Changing a nanobody against bacterial RidA

A phenylalanine sat on a helix of the target, the bacterial enamine deaminase RidA, with acidic side chains beside it and a largely hydrophobic loop nearby. This was the site facing a 117-residue nanobody. Every structure and binding outcome described here came from computational prediction rather than measurement.

Target sequence: MSISEVYSKKLNTPLGVFSQAIKVTDPKELLFVSGLTSRAPSGEVVGVGDVKVQTETILENMKSILEEAGGSLADIVKLTVFIRDMEQFDDIHEVRKRYFSAPLPASSMFEVSRLVDKELLIEIEAIAAIGQSGR

Starting nanobody: QVQLVESGGGLVQPGGSLRLSCAASRSISGVLIVGWYRQAPGKERESVASHFLKSLTEYADSVKGRFTISRDNAKNTVYLQMNSLKPEDTAVYYCTTQNYGGQFGSWGQGTQVTVSS

Co-folded model of the target and the binder:
């Protein structure tokens, strides 16, 4: 399995925490991670009013799911990020930069009118490619 | 379409300073990321500095502490203050604006910076 960036010089080079595209060759498994929100195991919202804490909580929970599947955040090839307020972009970017390194996942970010709980500021879903060598 | 025009380049001695300007034809208020790239002859274009929606900034390691990016939304202008210039900073400098969501922004024709010993 290989994961590589596809880049066109005819497009602007991304400055955000994402790649223009990610190509996956011969993945053994694809993992589809449900949209995660900032919740403790109790179901309580973590970081009410604090988008940085909510983003951190989501990414730590995502890391835990990937570990159970035999992978890591480096195996994420696509993120979709739903946010309540685009004015919080800087804070979300700053956190995401701490959790990802090249090749960065492909990514979309959307401002939405609501998430399922009024205290939730951000939700992130992901697709990961998990590779295993040999038998 | 946003048109971007860079200016302020020139010839400068090592250790000198330049301030680059990038004038935008439309409002940059609400633009998620503005930034500067540079390209030396025969080299890949590289990101130099980024300014995000509010006040967050990021820099390439090679320029950190020497370059400062800023934006003035009222003037629709992005700046790059370049201090302690080195011959390795010689390049054409381009400014850019970027959106998220699969769209990529624009960049201008560039302004030449030459640092000669």
């Amino acid at each position: 399995m290989s994961i590589s960036e596809v880049y066109s010089k005819k497009l602007n080079t991304p400055l955000g925490v994402f790649s223009q595209a990610i190509k996956v060759t011969d993945p053994k498994e694809l993992l589809f991670v449900s949209g995660l929100t900032s919740r403790a195991p109790s179901g309580e919202v973590v970081g009410v009013g604090d988008v940085k804490v909510q983003t951190e909580t989501i990414l730590e929970n995502m890391k835990s799911i990937l570990e159970e599947a035999g992978g890591s955040l480096a195996d994420i090839v696509k993120l979709t990020v739903f946010i309540r307020d685009m004015e919080q972009f800087d804070d979300i970017h700053e956190v995401r930069k701490r959790y990802f390194s090249a090749p960065l996942p492909a990514s979309s970010m959307f401002e939405v009118s609501r998430l399922v709980d009024k205290e939730l500021l951000i939700e992130i879903e992901a697709i990961a490619a998990i590779g295993q060598s040999g038998r | 379409q946003v048109q971007l025009v860079e200016s302020g380049g020139g010839l400068v001695q090592p250790g000198g300073s330049l301030r680059l300007s990038c004038a935008a034809s439309r409002s940059i208020s609400g633009v998620l990321i503005v930034g500067w790239y540079r390209q030396a002859p025969g080299k890949e274009r590289e990101s130099v500095a980024s300014h995000f929606l509010k006040s967050l900034t990021e820099y390439a390691d090679s320029v950190k502490g020497r370059f400062t990016i800023s934006r003035d939304n009222a003037k629709n202008t992005v700046y790059l203050q370049m201090n302690s210039l080195k011959p390795e900073d010689t390049a054409v400098y381009y400014c850019t604006t970027q959106n998220y969501g699969g769209q990529f922004g624009s960049w201008g024709q560039g302004t030449q910076v030459t640092v000669s010993s």

Residues are numbered sequentially along each chain, not by an antibody scheme. In the starting model, the nanobody's Leu32, Ile33, Phe52, Leu53 and Tyr100 surrounded that phenylalanine, the target's Phe89. CDR2 ran along the target's helix, while CDR3 and part of the framework met the loop from Leu11 to Gln20. Each round changed the nanobody and compared the result with the template, the best design so far.

Round 1. L56S/T96I/F104Y/S106N was predicted to be deleterious. In the template, Leu56 of CDR2 lay against the target's Asp90, His93 and Glu94. In CDR3, Thr96 hydrogen-bonded to the target's Asn12, Ser106 grazed it, and Phe104 covered Leu11, Phe18 and Gln20. The variant could not be placed reliably. Shortening Leu56 may have removed useful surface, but no single change could be blamed.

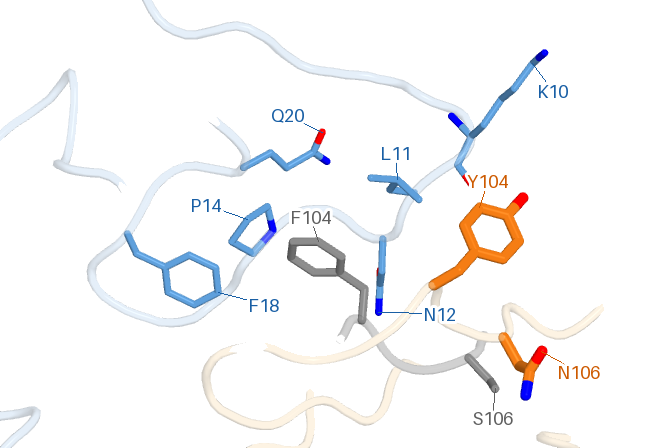
F104Y and S106N laid onto the template's pose near the target's Leu11, Asn12, Phe18 and Gln20, with old side chains gray, new ones orange and target residues blue. These views use one predicted model apiece and draw its polar contacts as dashes; a bond that most other predictions lack is treated as absent in the text.

Round 2. S50M/L53H/Q98H/F104N was predicted to be strongly deleterious. Ser50 had only brushed the target's Leu15, but Leu53 had rested against Glu87 and Phe89, and Gln98 had hydrogen-bonded to the backbone of Thr13 and Leu15. No dependable pose emerged. The histidines may have been poor substitutes for a nonpolar leucine and a flexible amide, though neither was tested alone.

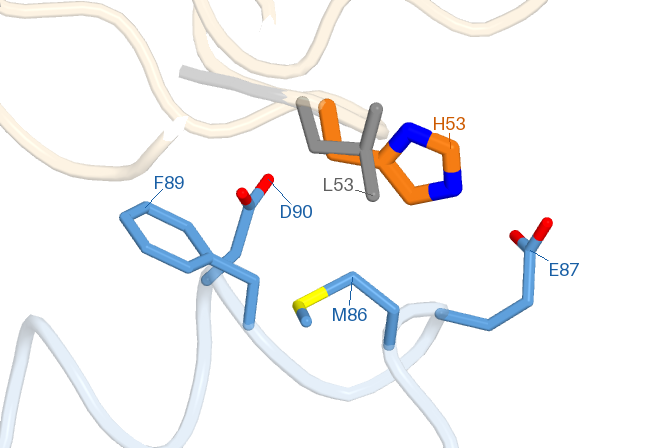
L53H beside the target's Met86, Glu87, Phe89 and Asp90.

Round 3. F104N by itself was predicted to be neutral. The asparagine gave up the ring's contacts with the target's Leu11, Phe18 and Gln20. Elsewhere, Tyr100 gained a hydrogen bond to the target's Arg96, while Thr96 lost its bond to Asn12, and Glu58 and Gln98 lost some packing. The ring therefore seemed dispensable, and F104N alone did not account for round 2. The template stayed.

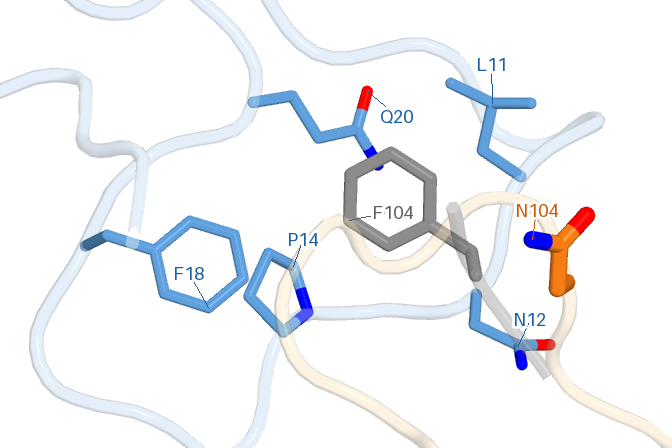
F104N near the target's Leu11, Phe18 and Gln20.

Round 4. For F52N, the prediction was strongly deleterious. Phe52 of CDR2 had nestled against the target's Phe89 and His93, and with asparagine there the complex had no reliable arrangement. A small polar amide probably could not replace a broad nonpolar face against those rings.

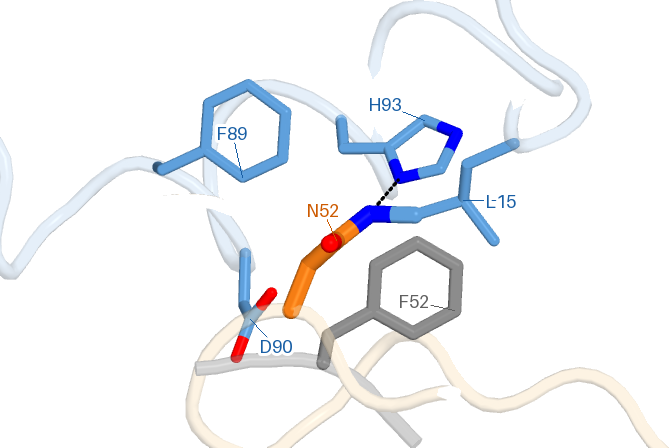
F52N among the target's Leu15, Phe89, Asp90 and His93.

Round 5. S55T was predicted to be neutral. Serine and threonine both hydrogen-bonded to the target's Asp90 through their backbone, so the extra methyl group added no contact. In CDR3, Tyr100 lost its contacts with the target's Gly16 and Val17 at no evident cost. The change was not kept.

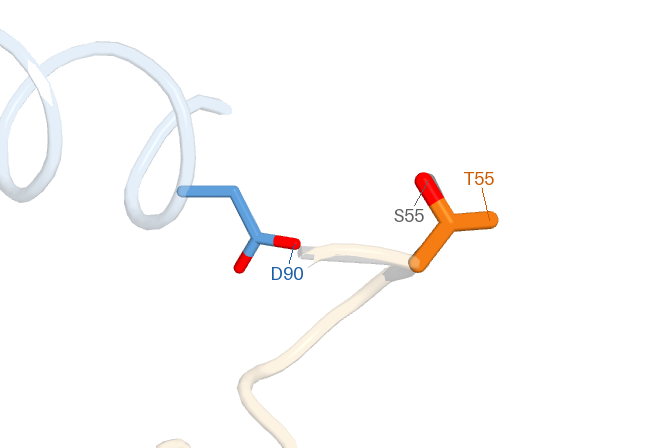
S55T next to the target's Asp90.

Round 6. The pair T96V/G102A was also predicted to be neutral. Valine, shaped like threonine but lacking the hydroxyl, traded a hydrogen bond to the target's Asn12 for nonpolar contact with Leu15. Position 102 stayed clear of the target. Framework Trp107 gained contact with the target's Thr13, and Tyr100 left Gly16. Gains and losses apparently balanced, and the template was unchanged.

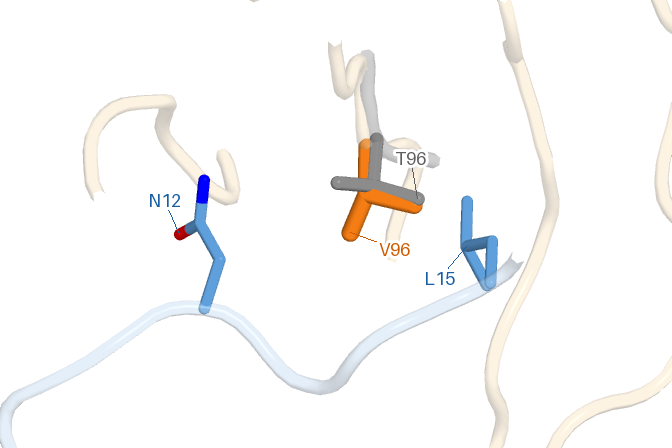
T96V with the target's Asn12 and Leu15.

Round 7. G30R/S55Y was predicted to be beneficial and became the template. Tyr55 kept the backbone bond to the target's Asp90, laid its ring against that residue, and added hydrogen bonds to Asp91 and Glu94. A long side chain ending in a hydroxyl suits carboxylates beyond serine's reach. Position 30 in CDR1 made no lasting contact before or after, so tyrosine was the likelier cause, although it was not isolated. Thr96 lost its bond to the target's Asn12, and Glu58 and Tyr100 shed some packing.

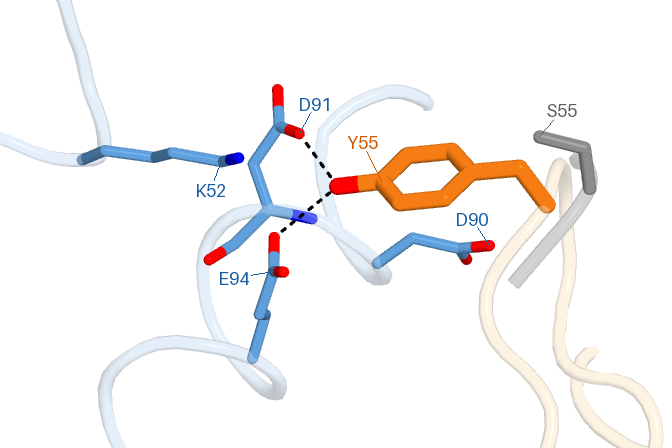
S55Y near the target's Asp90, Asp91 and Glu94.

Round 8. L32W/I33P/F52I/G102P was predicted to be strongly deleterious. In the new template, Leu32 touched the target's Met86 and Phe89, Ile33 touched Leu15, and Phe52 met Val17, Phe89 and His93, while Gly102 was free. The variant found no convincing pose. Reshaping this hydrophobic cluster could have spoiled its fit, and the prolines could have strained the backbone.

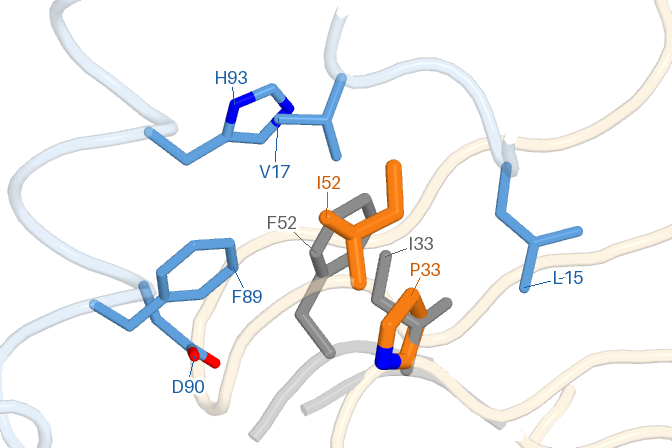
F52I and I33P laid onto the template's pose near the target's Leu15, Val17, Phe89 and His93.

Round 9. The single change E58K was predicted to be strongly deleterious. Glu58 had formed a salt bridge with the target's Lys97 and a hydrogen bond with His93. With lysine there, the nanobody's position became uncertain. The charge reversal most likely turned attraction to Lys97 into repulsion.

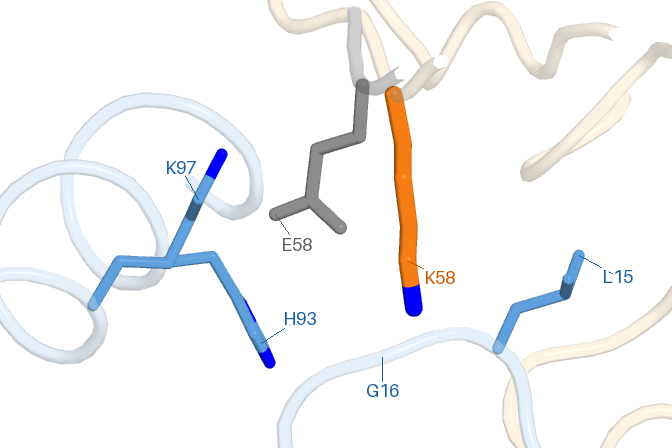
E58K near the target's His93 and Lys97.

Round 10. A neutral effect was predicted for L56Y. Like leucine, tyrosine lay along the target's Asp90, His93 and Glu94 and kept the backbone bond to Asp90, so the position evidently had room for a ring. Glu58 lost its hydrogen bond to His93, hinting that its salt bridge mattered more. The template kept Leu56.

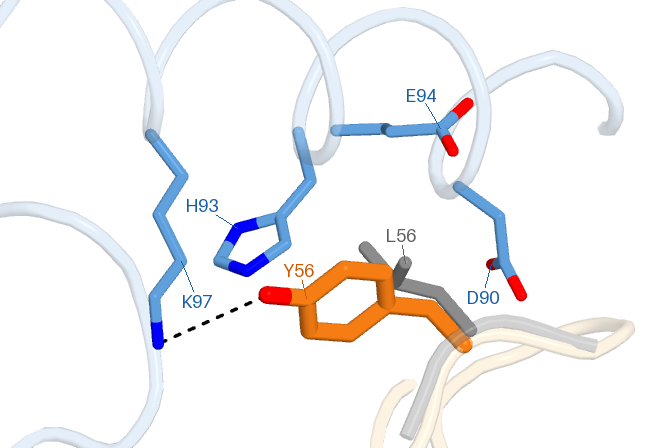
L56Y against the target's Asp90, His93 and Glu94.

Round 11. L53R/L56D was predicted to be strongly deleterious. Both leucines had made backbone bonds to the target's Asp90, with Leu53 against Glu87 and Leu56 against Asp90, His93 and Glu94. The variant gave no trustworthy complex. Arginine might have paired with Glu87, but aspartate at 56 would have faced the target's carboxylates. Repulsion was a plausible cause, though the changes were not separated.

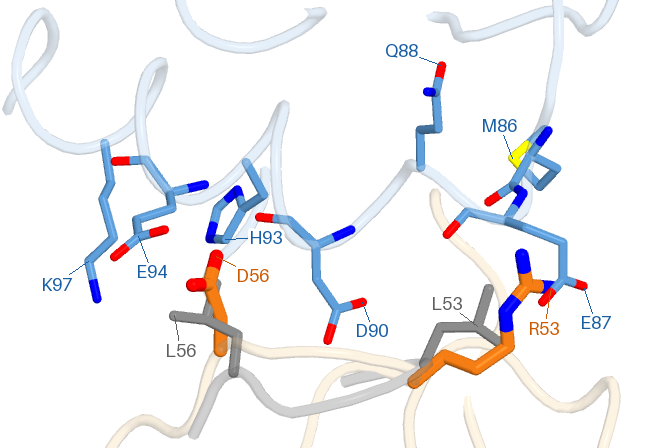
L56D and L53R laid onto the template's pose near the target's Glu87, Asp90, His93 and Glu94.

Round 12. For L32F/L56M/Q103N/G105R, the predicted effect was strongly deleterious. Leu32 had adjoined the target's Met86 and Phe89, and Leu56 had lined the helix. Gln103 had no stable contact, and Gly105 only skimmed Asn12. No reliable pose remained. Methionine was a mild replacement at a position that had accepted tyrosine, so crowding at 32 or 105 seemed more likely, but the contacts could not settle it.

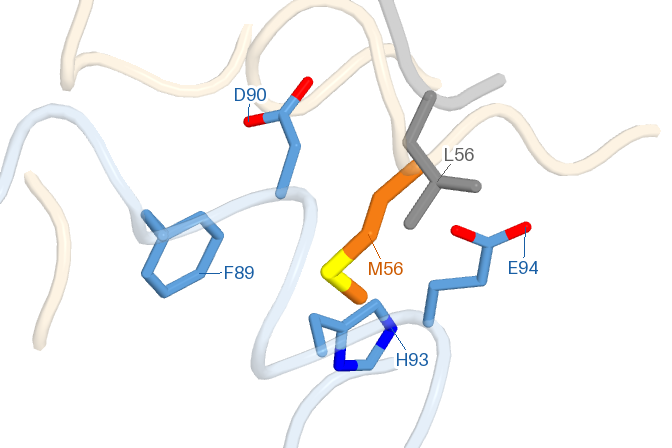
L56M laid onto the template's pose near the target's Asp90, His93 and Glu94.

Round 13. F52M/G101P was predicted to be strongly deleterious as well. It removed the ring that met the target's Val17, Phe89 and His93, and the nanobody could no longer be confidently positioned. Every replacement of Phe52 had now appeared in a much poorer design, suggesting that hydrophobicity without a ring was insufficient. However, Gly101, which had no lasting target contact, adjoined Tyr100, and a proline there could have distorted CDR3.

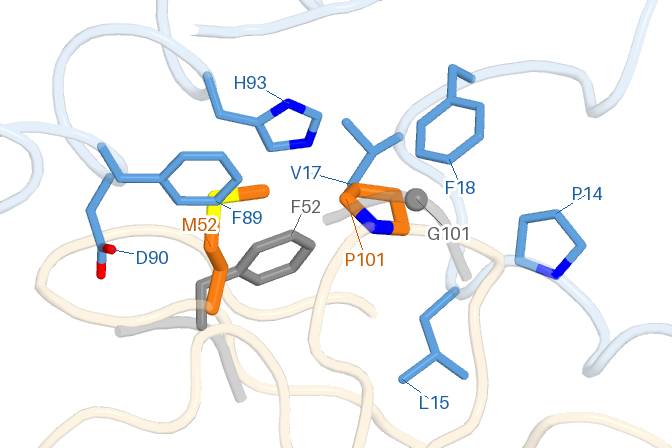
F52M and G101P laid onto the template's pose near the target's Val17, Phe18, Phe89 and His93.

Round 14. The combination L53H/Y55H/G102F/G105N was predicted to be strongly deleterious. Leu53 had contacted the target's Glu87, and Tyr55 had bonded to Asp91 and Glu94, whereas the glycines made little or no contact. The resulting pose was unreliable. Histidine may have been too short to replace tyrosine's bonds, but L53H, also present in round 2, and the added CDR3 bulk were equally open to suspicion.

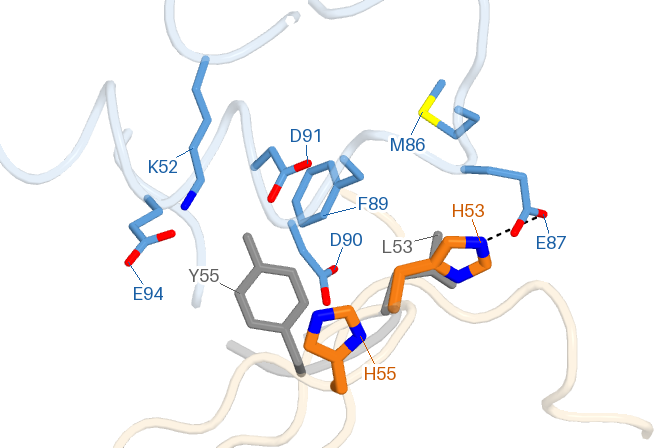
L53H and Y55H near the target's Glu87, Asp90, Asp91 and Glu94.

Round 15. I33L/L53N/Y55F/G101A was predicted to be strongly deleterious. It altered the side chains touching the target's Leu15 and Glu87, added a methyl at the uncontacted position 101, and removed the Tyr55 hydroxyl. No credible pose was obtained. Phenylalanine cannot make tyrosine's side-chain hydrogen bonds to Asp91 and Glu94, which fitted the result, but the accompanying changes left its share unknown.

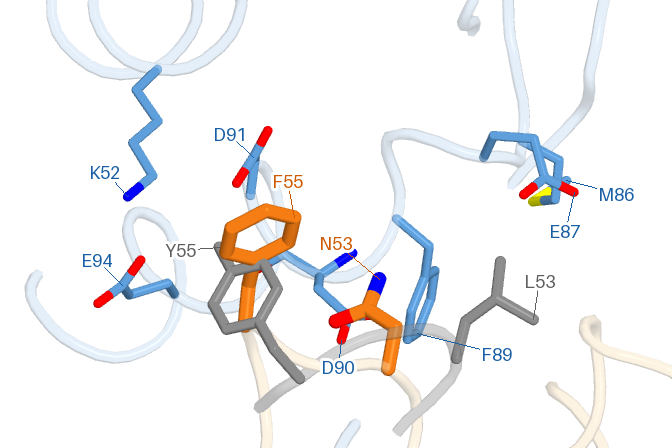
Y55F and L53N laid onto the template's pose near the target's Glu87, Asp90, Asp91 and Glu94.

Round 16. G101S/G102A/Q103N/F104S was predicted to be beneficial, and the whole set entered the template. Of these CDR3 residues, only Phe104 had been touching the target, and only lightly at Asn12. Now Ser104 made a backbone hydrogen bond to Asn12, Ala102 sat against Gln20, and Ser101 and Asn103 brushed Phe18 and Leu11, respectively. Tyr100 gained contact with the target's Gly16 and Arg96 and a bond to the Val17 backbone. Small side chains may have let the loop settle closer, but the credit belonged to the group.

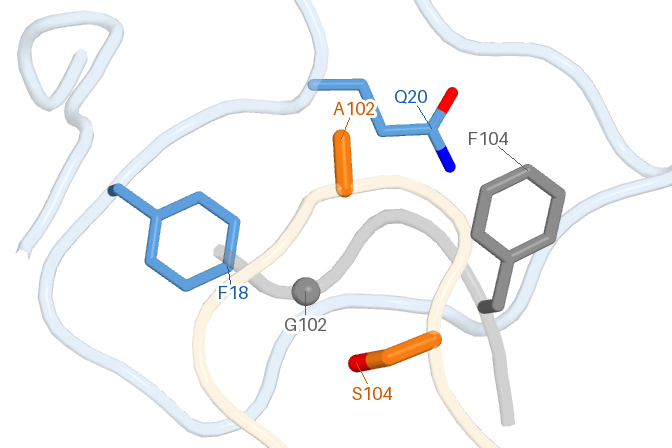
G102A and F104S near the target's Phe18 and Gln20, with the old binder laid onto the new pose.

Round 17. T96V alone was predicted to be beneficial and was kept. Thr96 had only grazed the target's Asn12 and Leu15, whereas valine pressed against the nonpolar ring of Pro14. Ile33 gained contact with the target's Val17, and Tyr55 and Tyr100 picked up hydrogen bonds to Glu94 and Arg96, respectively. Tyr100 lost its Gly16 contact and Val17 bond, and Tyr37 lost its bond to Thr13. Unlike in round 6, the threonine had no hydrogen bond to the target to give up, which may explain the different outcome.

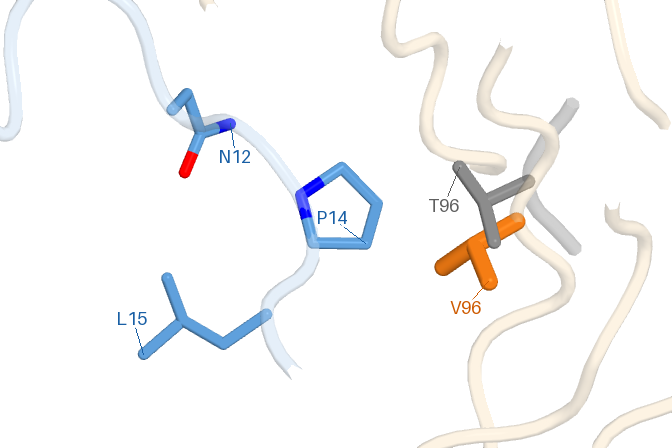
T96V with the target's Asn12, Pro14 and Leu15.

That design was the best overall, carrying G30R/S55Y/T96V/G101S/G102A/Q103N/F104S. It was predicted to be far better than the start, with a confidently modelled interface.

Final nanobody: QVQLVESGGGLVQPGGSLRLSCAASRSISRVLIVGWYRQAPGKERESVASHFLKYLTEYADSVKGRFTISRDNAKNTVYLQMNSLKPEDTAVYYCVTQNYSANSGSWGQGTQVTVSS

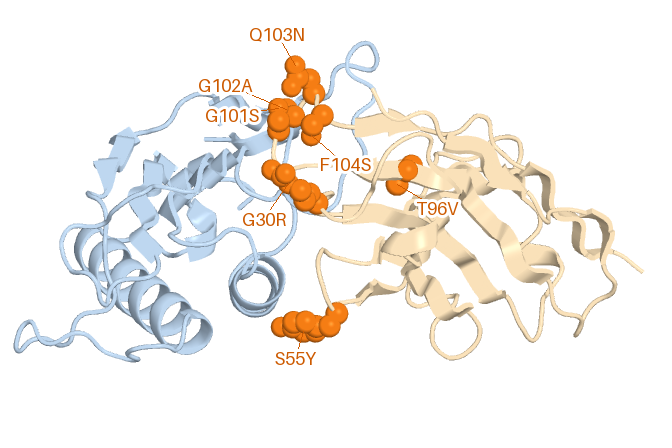
The final complex, with the target pale blue, the nanobody pale orange and side chains that differ from the start as orange spheres.

Overall, the predictions favored a hydrophobic collar around the target's Phe89, made of the nanobody's Leu32, Ile33, Phe52, Leu53 and Tyr100. The evidence was firmest for Phe52. Tyr100 was never changed, but it reached widely across the target, from Val17 and Phe18 to Arg96 and the strand from Ser107 to Met109.

Along the helix, they favored CDR2 backbone bonds to the target's Asp90, nanobody Lys54 opposite Glu87, tyrosine at 55 reaching Asp91 and Glu94, leucine or tyrosine at 56, and an acid at 58 facing Lys97. Against the target's loop, they favored small residues at 101 to 104 and, in that setting, valine at 96 on Pro14, alongside Gln98 and framework Tyr37 and Trp107.

The clearest things to avoid were a small polar residue at 52 and a positive charge at 58. Polar replacements at 53, an acid at 56, loss of tyrosine at 55, larger rings at 32 and new prolines were also disfavored, but only in combination with other changes.